Scientist: What stands out on this target is a proline in a loop, a rigid, greasy knob beside more polar neighbours. The target is a DUF1573 domain-containing protein from Flavobacteriales, and this is its sequence: MKKFLTFVFLAFFGVMAYAQDAQITFKAEEIDYGTIKQGADGVRIFEFTNTGKAPLVIANAYSSCGCTVPTWTNQPIAPGAKGKIEVRYDTNRVGPISKTITVQSNAKDAPTKTLRIRGTIVQ
The binder is a minibinder of 69 residues, and the reference begins as this sequence: SKEETIAIIKLEIIVLKIQIRINKRLLRRLLREGPKKNPKKIMRTQIMIKALKTMLKYQRRQLRKVQNQ

Backbone model:
């Protein structure tokens, strides 16, 4: 009984403290597509690391328009582990790329993070 | 052991459910005070609830995997 209660208290306390100290650090917060042709590969990857001490979870990611579709690592990311935000731009859209992606997470100091893509699509 | 792993995951699920309840109560209180009074805190609380629900979903999946070994 007492060993079980001690274990439960330690696990409970550790899990609660653990959840309060996740941190997200992106390798780069902007990606430049450069000048690429219409129909070219529109997929780019924003890599991040959980630089905190608790599991990091991406709660949501969304873009400034439907031409830009983010997807993300949908499981908790352990401390020190890496995850990604994949961004697909519609490269059938000729002209300049200047869009933002908002990433929401349980990161303590940055619950919202803004990523940016830029570039130019030409025919 | 398998049994110890199952017990730990079940405890983590209980803790996550409690954390979700606490954050939902906080969100309800913040909204009663006025959505314009603390908009950043409301947003942070909403994001935390979504993150906790994702963690809960993951832990439930891990529990099923271990139970099926």
């Amino acid at each position: 009984m007492k060993k079980f209660l001690t274990f439960v208290f330690l696990a409970f306390f550790g899990v609660m403290a653990y959840a309060q100290d996740a941190q997200i650090t992106f390798k780069a917060e902007e990606i430049d597509y450069g000048t690429i042709k219409q129909g070219a590969d529109g997929v780019r990857i924003f890599e991040f690391t959980n630089t905190g001490k608790a599991p990091l979870v991406i709660a949501n990611a969304y873009s400034s328009c439907g031409c830009t579709v983010p997807t993300w690592t949908n499981q908790p990311i352990a401390p020190g582990a890496k995850g990604k935000i994949e961004v697909r731009y519609d490269t059938n859209r000729v002209g300049p790329i200047s869009k933002t992606i908002t990433v929401q997470s349980n990161a303590k100091d940055a619950p919202t993070k803004t990523l940016r893509i830029r570039g130019t699509i030409v025919q | 052991s398998k049994e110890e792993t199952i017990a730990i995951i079940k405890l983590e699920i209980i803790v996550l459910k409690i954390q979700i309840r606490i954050n939902k109560r906080l969100l309800r209180r913040l909204l009663r005070e006025g959505p314009k009074k603390n908009p950043k805190k409301i947003m942070r609380t909403q994001i935390m609830i979504k993150a906790l629900k994702t963690m809960l979903k993951y832990q439930r999946r891990q529990l099923r995997k271990v139970q099926n070994q």
How does the binder meet that proline?

Colleague: Through its second helix. The proline is the target's Pro111, and the binder's Arg44 and Ile47 both lie against it, with Ile47 also reaching the target's Gln104 and Ser105. Further along that helix, Met48 and Ala51 meet the target's Asn106. Ala51 also covers the target's Val57, together with Thr54 and Met55, while Lys50 rests on its Ala59 and Tyr58 sits over its Gln75 and Pro76. The binder's first helix adds Ile8 and Leu11 against the target's Phe7, and Val15 against the target's own Val15. All of this, structures and binding changes alike, is computed; nothing here has been measured.

Scientist: The first step is E4M/V15G, both in helix 1. Can this variant out-bind the reference?

Colleague: No, it is predicted to tie, so the reference stays. Glu4 has no steady partner, while Met4 settles against the target's Phe7. At the other position, Val15 rests on the target's Val15, and Gly15 only grazes it. A plausible reading is that a small greasy contact gained offsets one lost, since glycine has no side chain to offer.

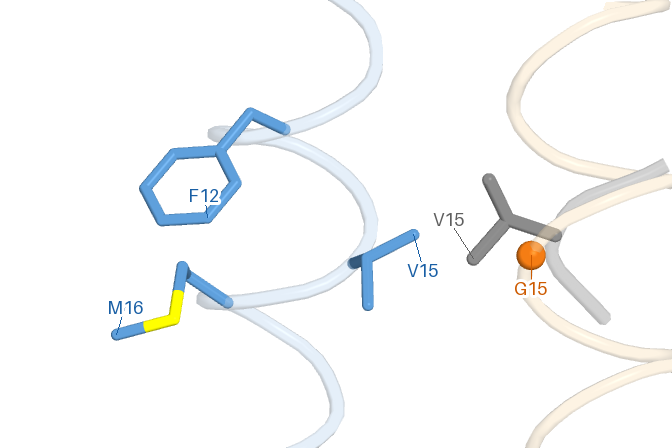
Close-up of V15G, with the old side chain in gray, the new one in orange and the target's Phe12, Val15 and Met16 in blue. These views use one predicted model apiece and draw its polar contacts as dashes; the description keeps to bonds found in a majority of the models.

Scientist: Next is E4M/T54I, which pairs the same helix 1 substitution with one in helix 2. How does it alter the interaction between binder and target?

Colleague: The interaction is enhanced, by prediction, and both substitutions carry forward into a new reference. Met4 finds no steady partner this time. Residue 54 lies against the target's Val57 before and after, so the list of contacts barely changes. Isoleucine is greasier than threonine and probably suits a valine neighbour better, though the pair is not separated here.

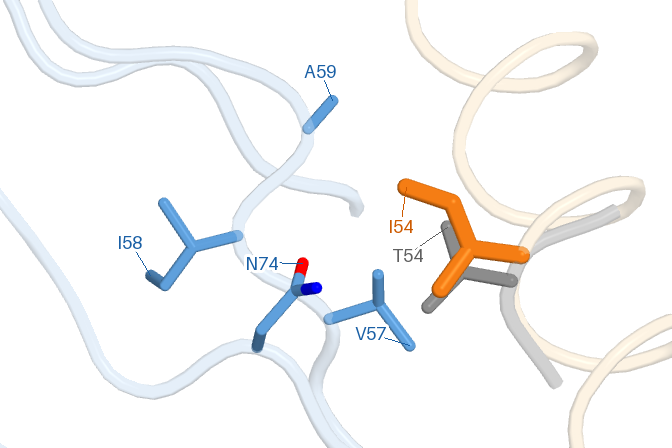
Close-up of T54I, with the target's Val57, Ile58, Ala59 and Asn74.

Scientist: Now L11E/M48E, one glutamate in each helix. Could that boost the binder's predicted affinity for the target?

Colleague: No, binding likely stays level, and the reference is unchanged. In the current reference Leu11 has no steady contact, and neither does Glu11. Met48 sits on the target's Asn106, whereas Glu48 just brushes it, and the whole pose shifts somewhat. Position 11 seems exposed enough to accept a charge, which would fit the level result.

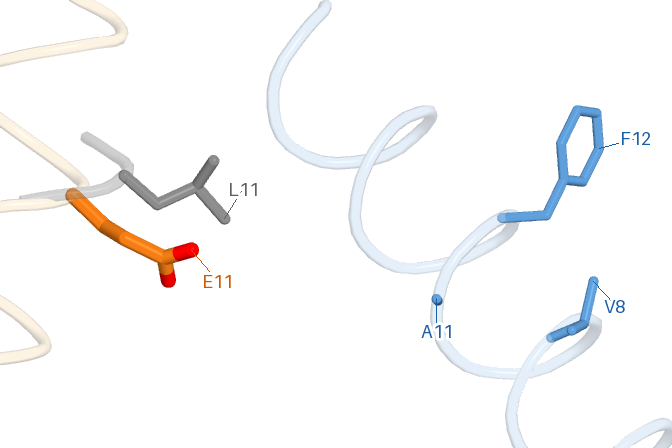
Close-up of L11E, with the target's Val8, Ala11 and Phe12.

Scientist: The following step is Q19E/L52I, at the end of the helix 1 contact region and in helix 2. What is your best estimate: does it strengthen, weaken or preserve binding?

Colleague: Preserves it, by this estimate, so the reference stands. Gln19 lightly touches the target's Val15, Met16 and Ala19; Glu19 leans on the target's Tyr18 instead. Residue 52 has no steady contact as either leucine or isoleucine, so a swap between two greasy side chains there has little to act on. The contacts don't say why the new one to Tyr18 brings no gain.

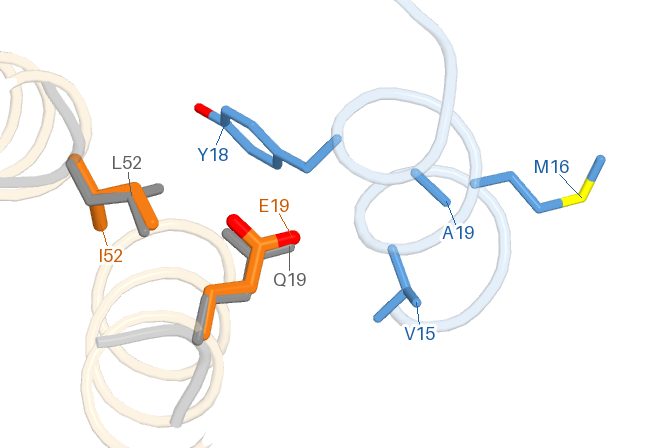
Close-up of Q19E and L52I, with the target's Val15, Met16, Tyr18 and Ala19.

Scientist: I47L/M55Q changes two helix 2 residues that face the target. Does it leave binding intact?

Colleague: No, it is expected to impair binding, and it is not adopted. Ile47 touches the target's Gln104, Ser105 and Pro111; Leu47 keeps the first and last but lets go of Ser105. Met55 lies on the target's Tyr18 and Val57, while Gln55 covers Val57 and Pro76. Leucine is the same size as isoleucine but branches at a different point, so shape may matter at 47. The polar glutamine could share the blame.

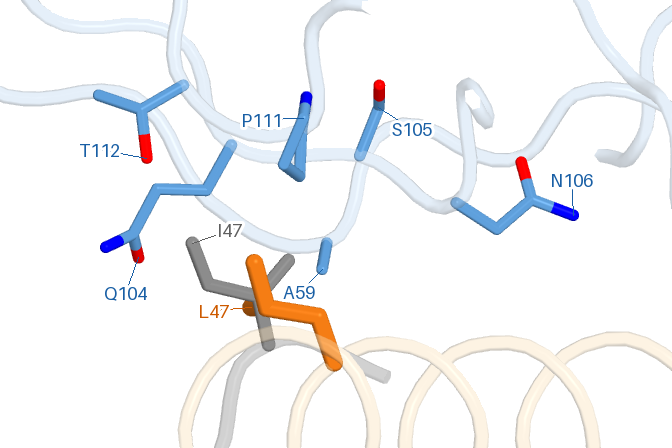
Close-up of I47L, with the target's Ala59, Gln104, Ser105, Asn106, Pro111 and Thr112.

Scientist: True or false: compared with the reference, I47F/K50M changes binding very little?

Colleague: False; binding is predicted to deteriorate, and by a wide margin. The reference stays. Ile47 has its usual three partners, and the side chain of Lys50 hydrogen-bonds to the backbone of the target's Ala59 while also lying against that residue. For the variant, the model finds no placement it can trust, so there are no new contacts to compare. Phenylalanine may be too bulky for the spot isoleucine fills, and methionine cannot replace lysine's hydrogen bond; either could contribute.

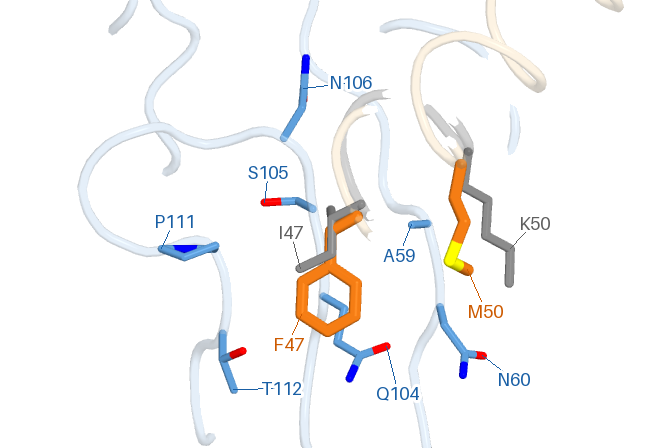
Close-up of I47F and K50M, with the target's Ala59, Asn60, Gln104, Ser105, Asn106, Pro111 and Thr112.

Scientist: E12H/A51I puts a histidine in helix 1 and a larger side chain in the middle of helix 2. Can it out-bind the reference?

Colleague: No, it falls short in the prediction, and the reference holds. Yet it gains contacts: His12 meets the target's Tyr18, and where Ala51 touches Val57 and Asn106, Ile51 also reaches Ala59 and Ser105. The cost appears elsewhere. The pose shifts, Ile47 loses Ser105 and Tyr58 loses Gln75. The likely lesson is that the bigger residue at 51 takes up room its neighbours need, although His12 changes at the same time.

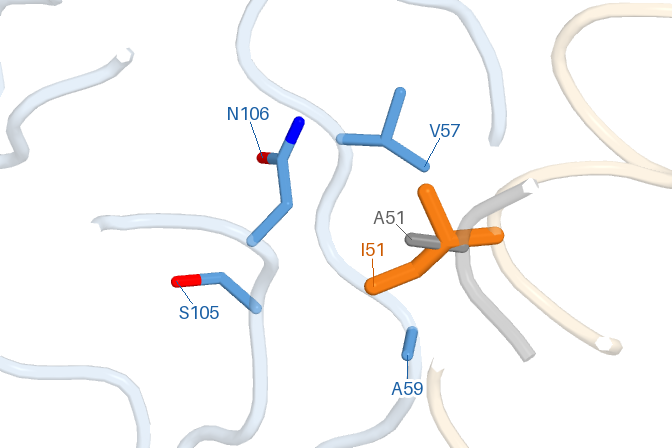
Close-up of A51I, with the target's Val57, Ala59, Ser105 and Asn106.

Scientist: The next step is M43L/M48E, both in helix 2, with glutamate at 48 again. How does it alter the interaction?

Colleague: The interaction is enhanced, as modelled, and both substitutions join the reference. The local contacts hardly advertise it. Met43 grazes the target's Thr112, and Leu43 grazes Thr112 and Gln104. Met48 rests on Asn106, while Glu48 only skims it. Away from the changes, the binder's Val15 now lies against the target's Tyr18, a greasy contact that may help. The contacts don't settle which substitution matters more.

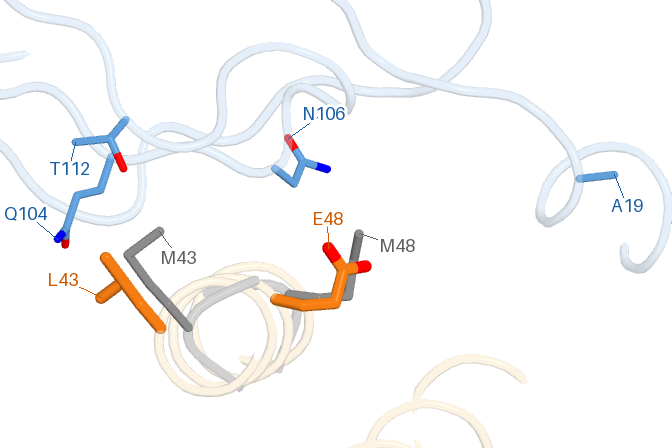
Close-up of M43L and M48E, with the target's Ala19, Gln104, Asn106 and Thr112.

Scientist: Q19L/I47S comes next, a greasy residue in helix 1 and a small polar one in helix 2. Could it boost predicted affinity?

Colleague: No, it is predicted to weaken binding, and severely, so it is dropped. Residue 19 stays on the target's Tyr18 either way, and Val15 picks up the target's Val15. Ile47, however, gives up its firm hold on Gln104, Ser105 and Pro111, and Ser47 makes only glancing contact with Ala59, Gln104 and Ser105. Serine is probably too small and too polar to fill that place, which makes it the likelier source of the loss.

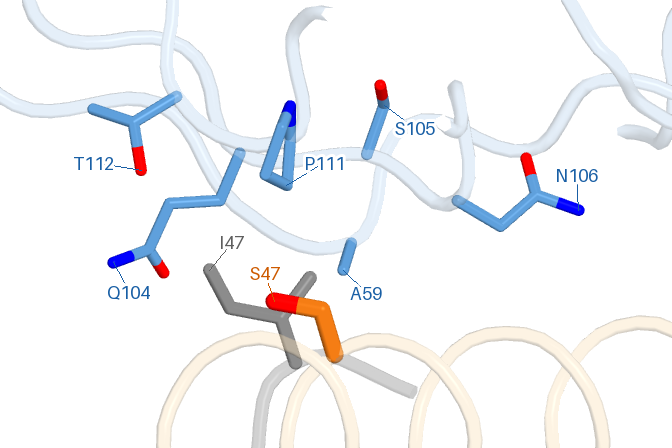
Close-up of I47S, with the target's Ala59, Gln104, Ser105, Asn106, Pro111 and Thr112.

Scientist: E48M/R61K returns methionine to 48 and trades one positive charge for another near the end of helix 2. Does it strengthen, weaken or preserve binding?

Colleague: Preserves it, by this estimate, and the reference keeps Glu48. Met48 regains its contact with the target's Asn106, but Val15 loses Tyr18. Residue 61 has no steady partner as arginine or lysine. One contact gained against one lost may explain the balance. It also suggests that Glu48 alone need not account for the previous improvement, though R61K clouds that comparison.

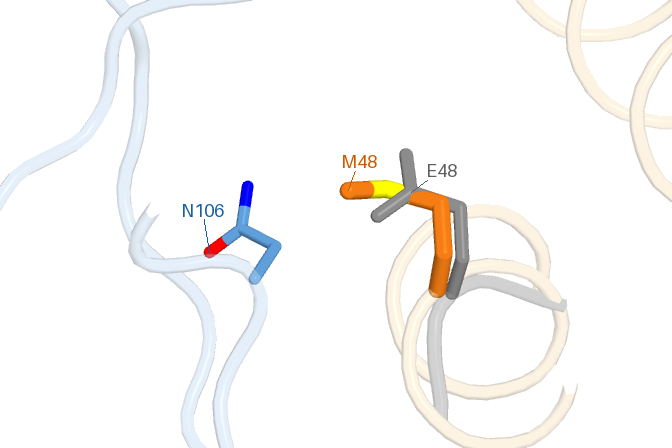
Close-up of E48M, with the target's Asn106.

Scientist: What about E48K/A51G, which reverses a charge and strips a side chain, both in helix 2? Does it leave binding intact?

Colleague: No, it is predicted to impair binding badly, and the reference remains. Glu48's light touch on Asn106 vanishes with Lys48. Ala51 sits against Val57 and Asn106, whereas Gly51 merely skims Val57. Glycine removes the methyl group that makes those contacts and tends to loosen a helix, so it is a reasonable suspect, but the charge reversal cannot be cleared.

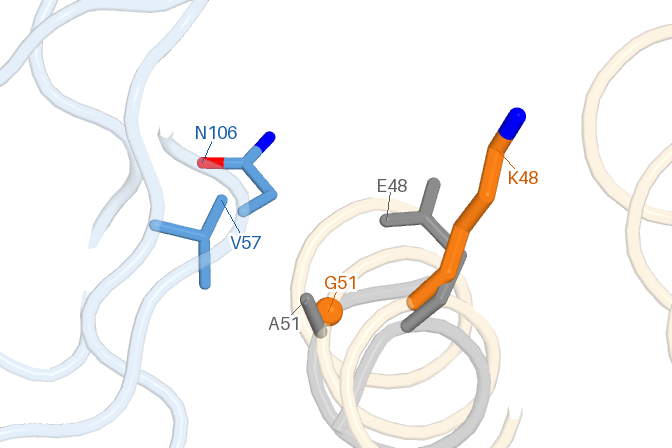
Close-up of A51G and E48K, with the target's Val57 and Asn106.

Scientist: True or false: Q19M/I47M, a methionine in each helix, changes binding very little?

Colleague: False; binding is predicted to deteriorate greatly, so neither substitution is kept. Helix 1 actually gains: Met19 holds Tyr18 and adds the target's Val15, Leu11 reaches Phe7, Glu12 hydrogen-bonds to Tyr18, and Val15 meets the target's Val15. Helix 2 pays. Met47 loses Ser105, Arg44 loses both Pro111 and its hydrogen bond to the backbone of Lys108, and Lys50 loses its hydrogen bond to the backbone of Ala59. Flexible, unbranched methionine may fill the place of Ile47 poorly.

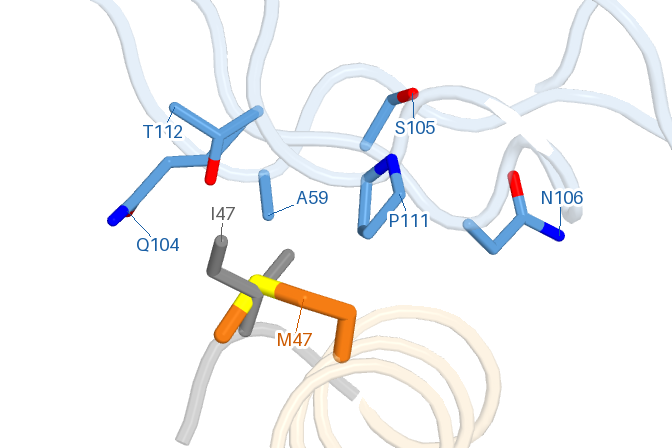
Close-up of I47M, with the target's Ala59, Gln104, Ser105, Asn106, Pro111 and Thr112.

Scientist: Then Q19M/R44V keeps that methionine in helix 1 but exchanges an arginine for valine in helix 2. Can it out-bind the reference?

Colleague: No, it is predicted to tie, and the reference is unchanged. Met19 stays on Tyr18, as Gln19 does. Arg44 both hydrogen-bonds to the backbone of Lys108 and covers Pro111; Val44 keeps only the proline. Greasy contact with Pro111 may be enough at 44. The tie also makes Met19 a less likely culprit in the previous step, which points towards Met47.

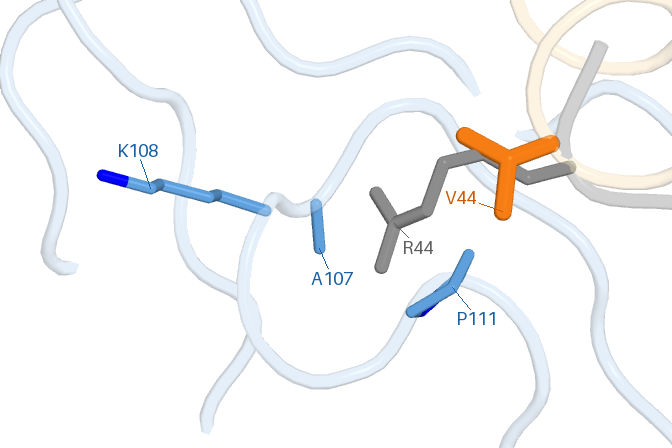
Close-up of R44V, with the target's Ala107, Lys108 and Pro111.

Scientist: L11V/L16Q trims one helix 1 leucine and makes another polar. How does that alter the interaction?

Colleague: It leaves the interaction unaltered, as far as the prediction can tell, and the reference stays. That is notable, because Leu11 rests on the target's Ala11 and Leu16 on its Tyr18, and neither Val11 nor Gln16 keeps a steady contact. These helix 1 contacts are probably peripheral, adding little to the predicted binding.

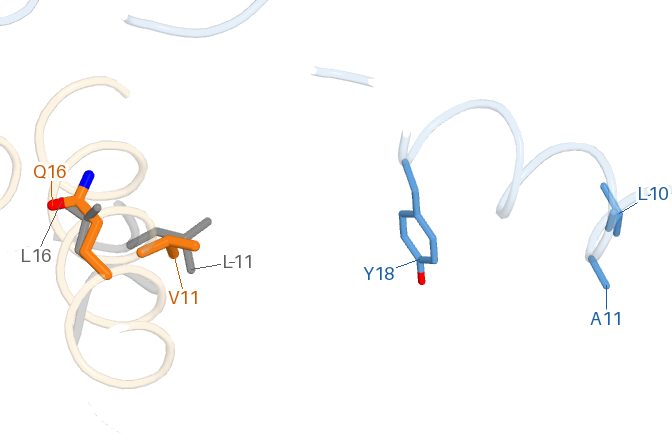
Close-up of L11V and L16Q, with the target's Leu10, Ala11 and Tyr18.

Scientist: E12D/Y58F shortens an acid in helix 1 and removes a hydroxyl near the end of helix 2. Could it boost predicted affinity?

Colleague: No, binding likely stays level, and the reference is kept. Glu12 only brushes Tyr18, and Asp12 misses it. Tyr58 and Phe58 cover the same two target residues, Gln75 and Pro76. The aromatic ring appears to be what counts at 58, with the hydroxyl dispensable.

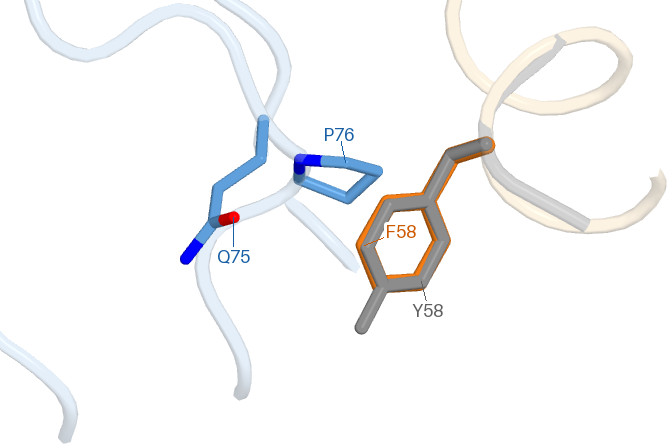
Close-up of Y58F, with the target's Gln75 and Pro76.

Scientist: R44Y/I54F places two aromatic residues in helix 2. Does it strengthen, weaken or preserve binding?

Colleague: Weakens, by this estimate, and heavily; the reference stays. Arg44 has its hydrogen bond to the backbone of Lys108 and its contact with Pro111, and Ile54 lies on Val57. With both aromatics in place the model offers no trustworthy arrangement, so their contacts can't be read. Two large rings may simply not fit where the helix lies close to the target, and the loss can't be assigned to one of them.

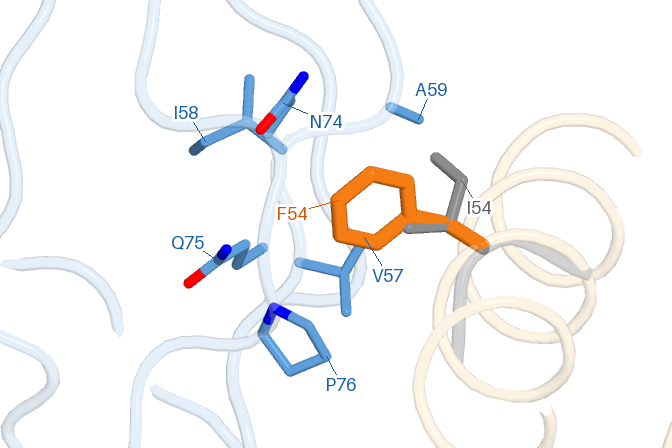
Close-up of I54F, the variant laid onto the earlier design's pose, with the target's Val57, Ile58, Ala59, Asn74, Gln75 and Pro76.

Scientist: I47Y/M55F also brings in two rings, again in helix 2. Does it leave binding intact?

Colleague: No, it is expected to impair binding severely, and it is rejected. Ile47 holds Gln104, Ser105 and Pro111, and Met55 covers Val57 and Pro76. Once more the model gives no reliable pose for the variant. Excess bulk is the simplest inference, and it agrees with the earlier phenylalanine at 47, though Phe55 may contribute.

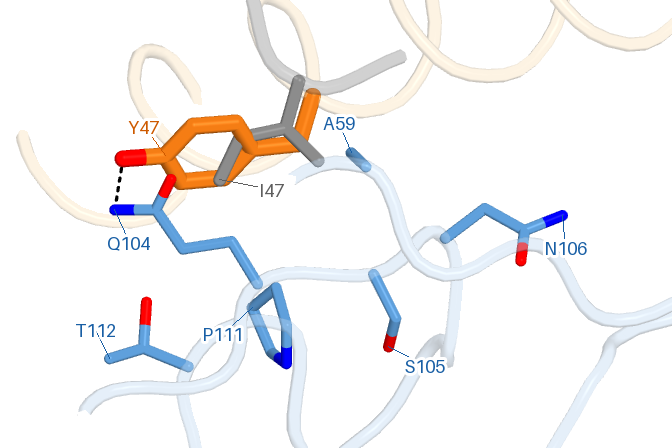
Close-up of I47Y, with the target's Ala59, Gln104, Ser105, Asn106, Pro111 and Thr112.

Scientist: True or false: A51P/R61F, a proline in mid-helix and an aromatic further along helix 2, changes binding very little?

Colleague: False; binding is predicted to deteriorate by a large margin, and the reference stands. Pro51 still touches Val57 and Asn106 and even adds Ala59, while residue 61 has no steady contact before or after. But Arg44 loses Pro111 and Tyr58 loses Gln75, on either side of the change. Proline commonly disrupts a helix, which could well disturb both neighbours.

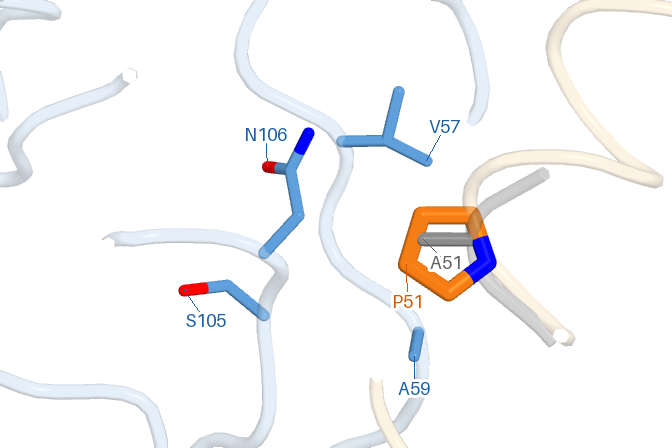
Close-up of A51P, with the target's Val57, Ala59, Ser105 and Asn106.

Scientist: Where does that leave the best design?

Colleague: With the reference set by M43L/M48E, which also carries E4M/T54I. It is predicted to bind far better than the starting design, and its modelled interface is a confident one. Its sequence is: SKEMTIAIIKLEIIVLKIQIRINKRLLRRLLREGPKKNPKKILRTQIEIKALKIMLKYQRRQLRKVQNQ

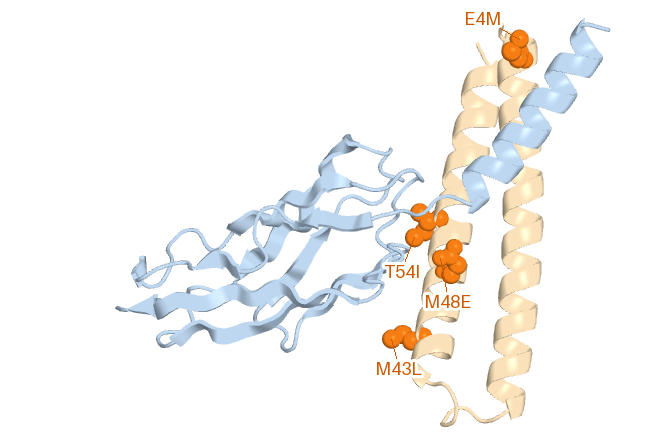
The whole final complex, with the target in pale blue, the binder in pale orange and the side chains that differ from the start as orange spheres.

Scientist: So what does this target want from a binder?

Colleague: The predictions favor a well-fitted second helix above all. Position 47 is the strictest: isoleucine suits the patch formed by Gln104, Ser105 and Pro111, and every variant with leucine, methionine, serine, phenylalanine or tyrosine there is predicted to lose ground. Each had a companion substitution, but the pattern is consistent. Position 51 favors a small, helix-friendly alanine against Val57 and Asn106; the variants with glycine, proline or isoleucine all fall in the predictions, again in pairs.

Around them, 54 favors a medium greasy residue such as isoleucine on Val57, and 58 an aromatic ring over Gln75 and Pro76. At 44, arginine or valine can cover Pro111. Keeping Lys50, for its hydrogen bond to the backbone of Ala59, and Met55, on Val57 and Pro76, is the cautious choice, since the only variants changing them are predicted to do worse, alongside changes at 47.

Position 48 accepts methionine or glutamate, while lysine appears only in a poor pair. Helix 1 is more forgiving: 11, 16 and 19 tolerate polar or charged side chains where helix 2 is left sound. What to avoid is extra bulk at 47, aromatics at 44 and 54 together, and anything at 51 that crowds or breaks the helix. New contacts in helix 1 don't appear to repay losses in helix 2.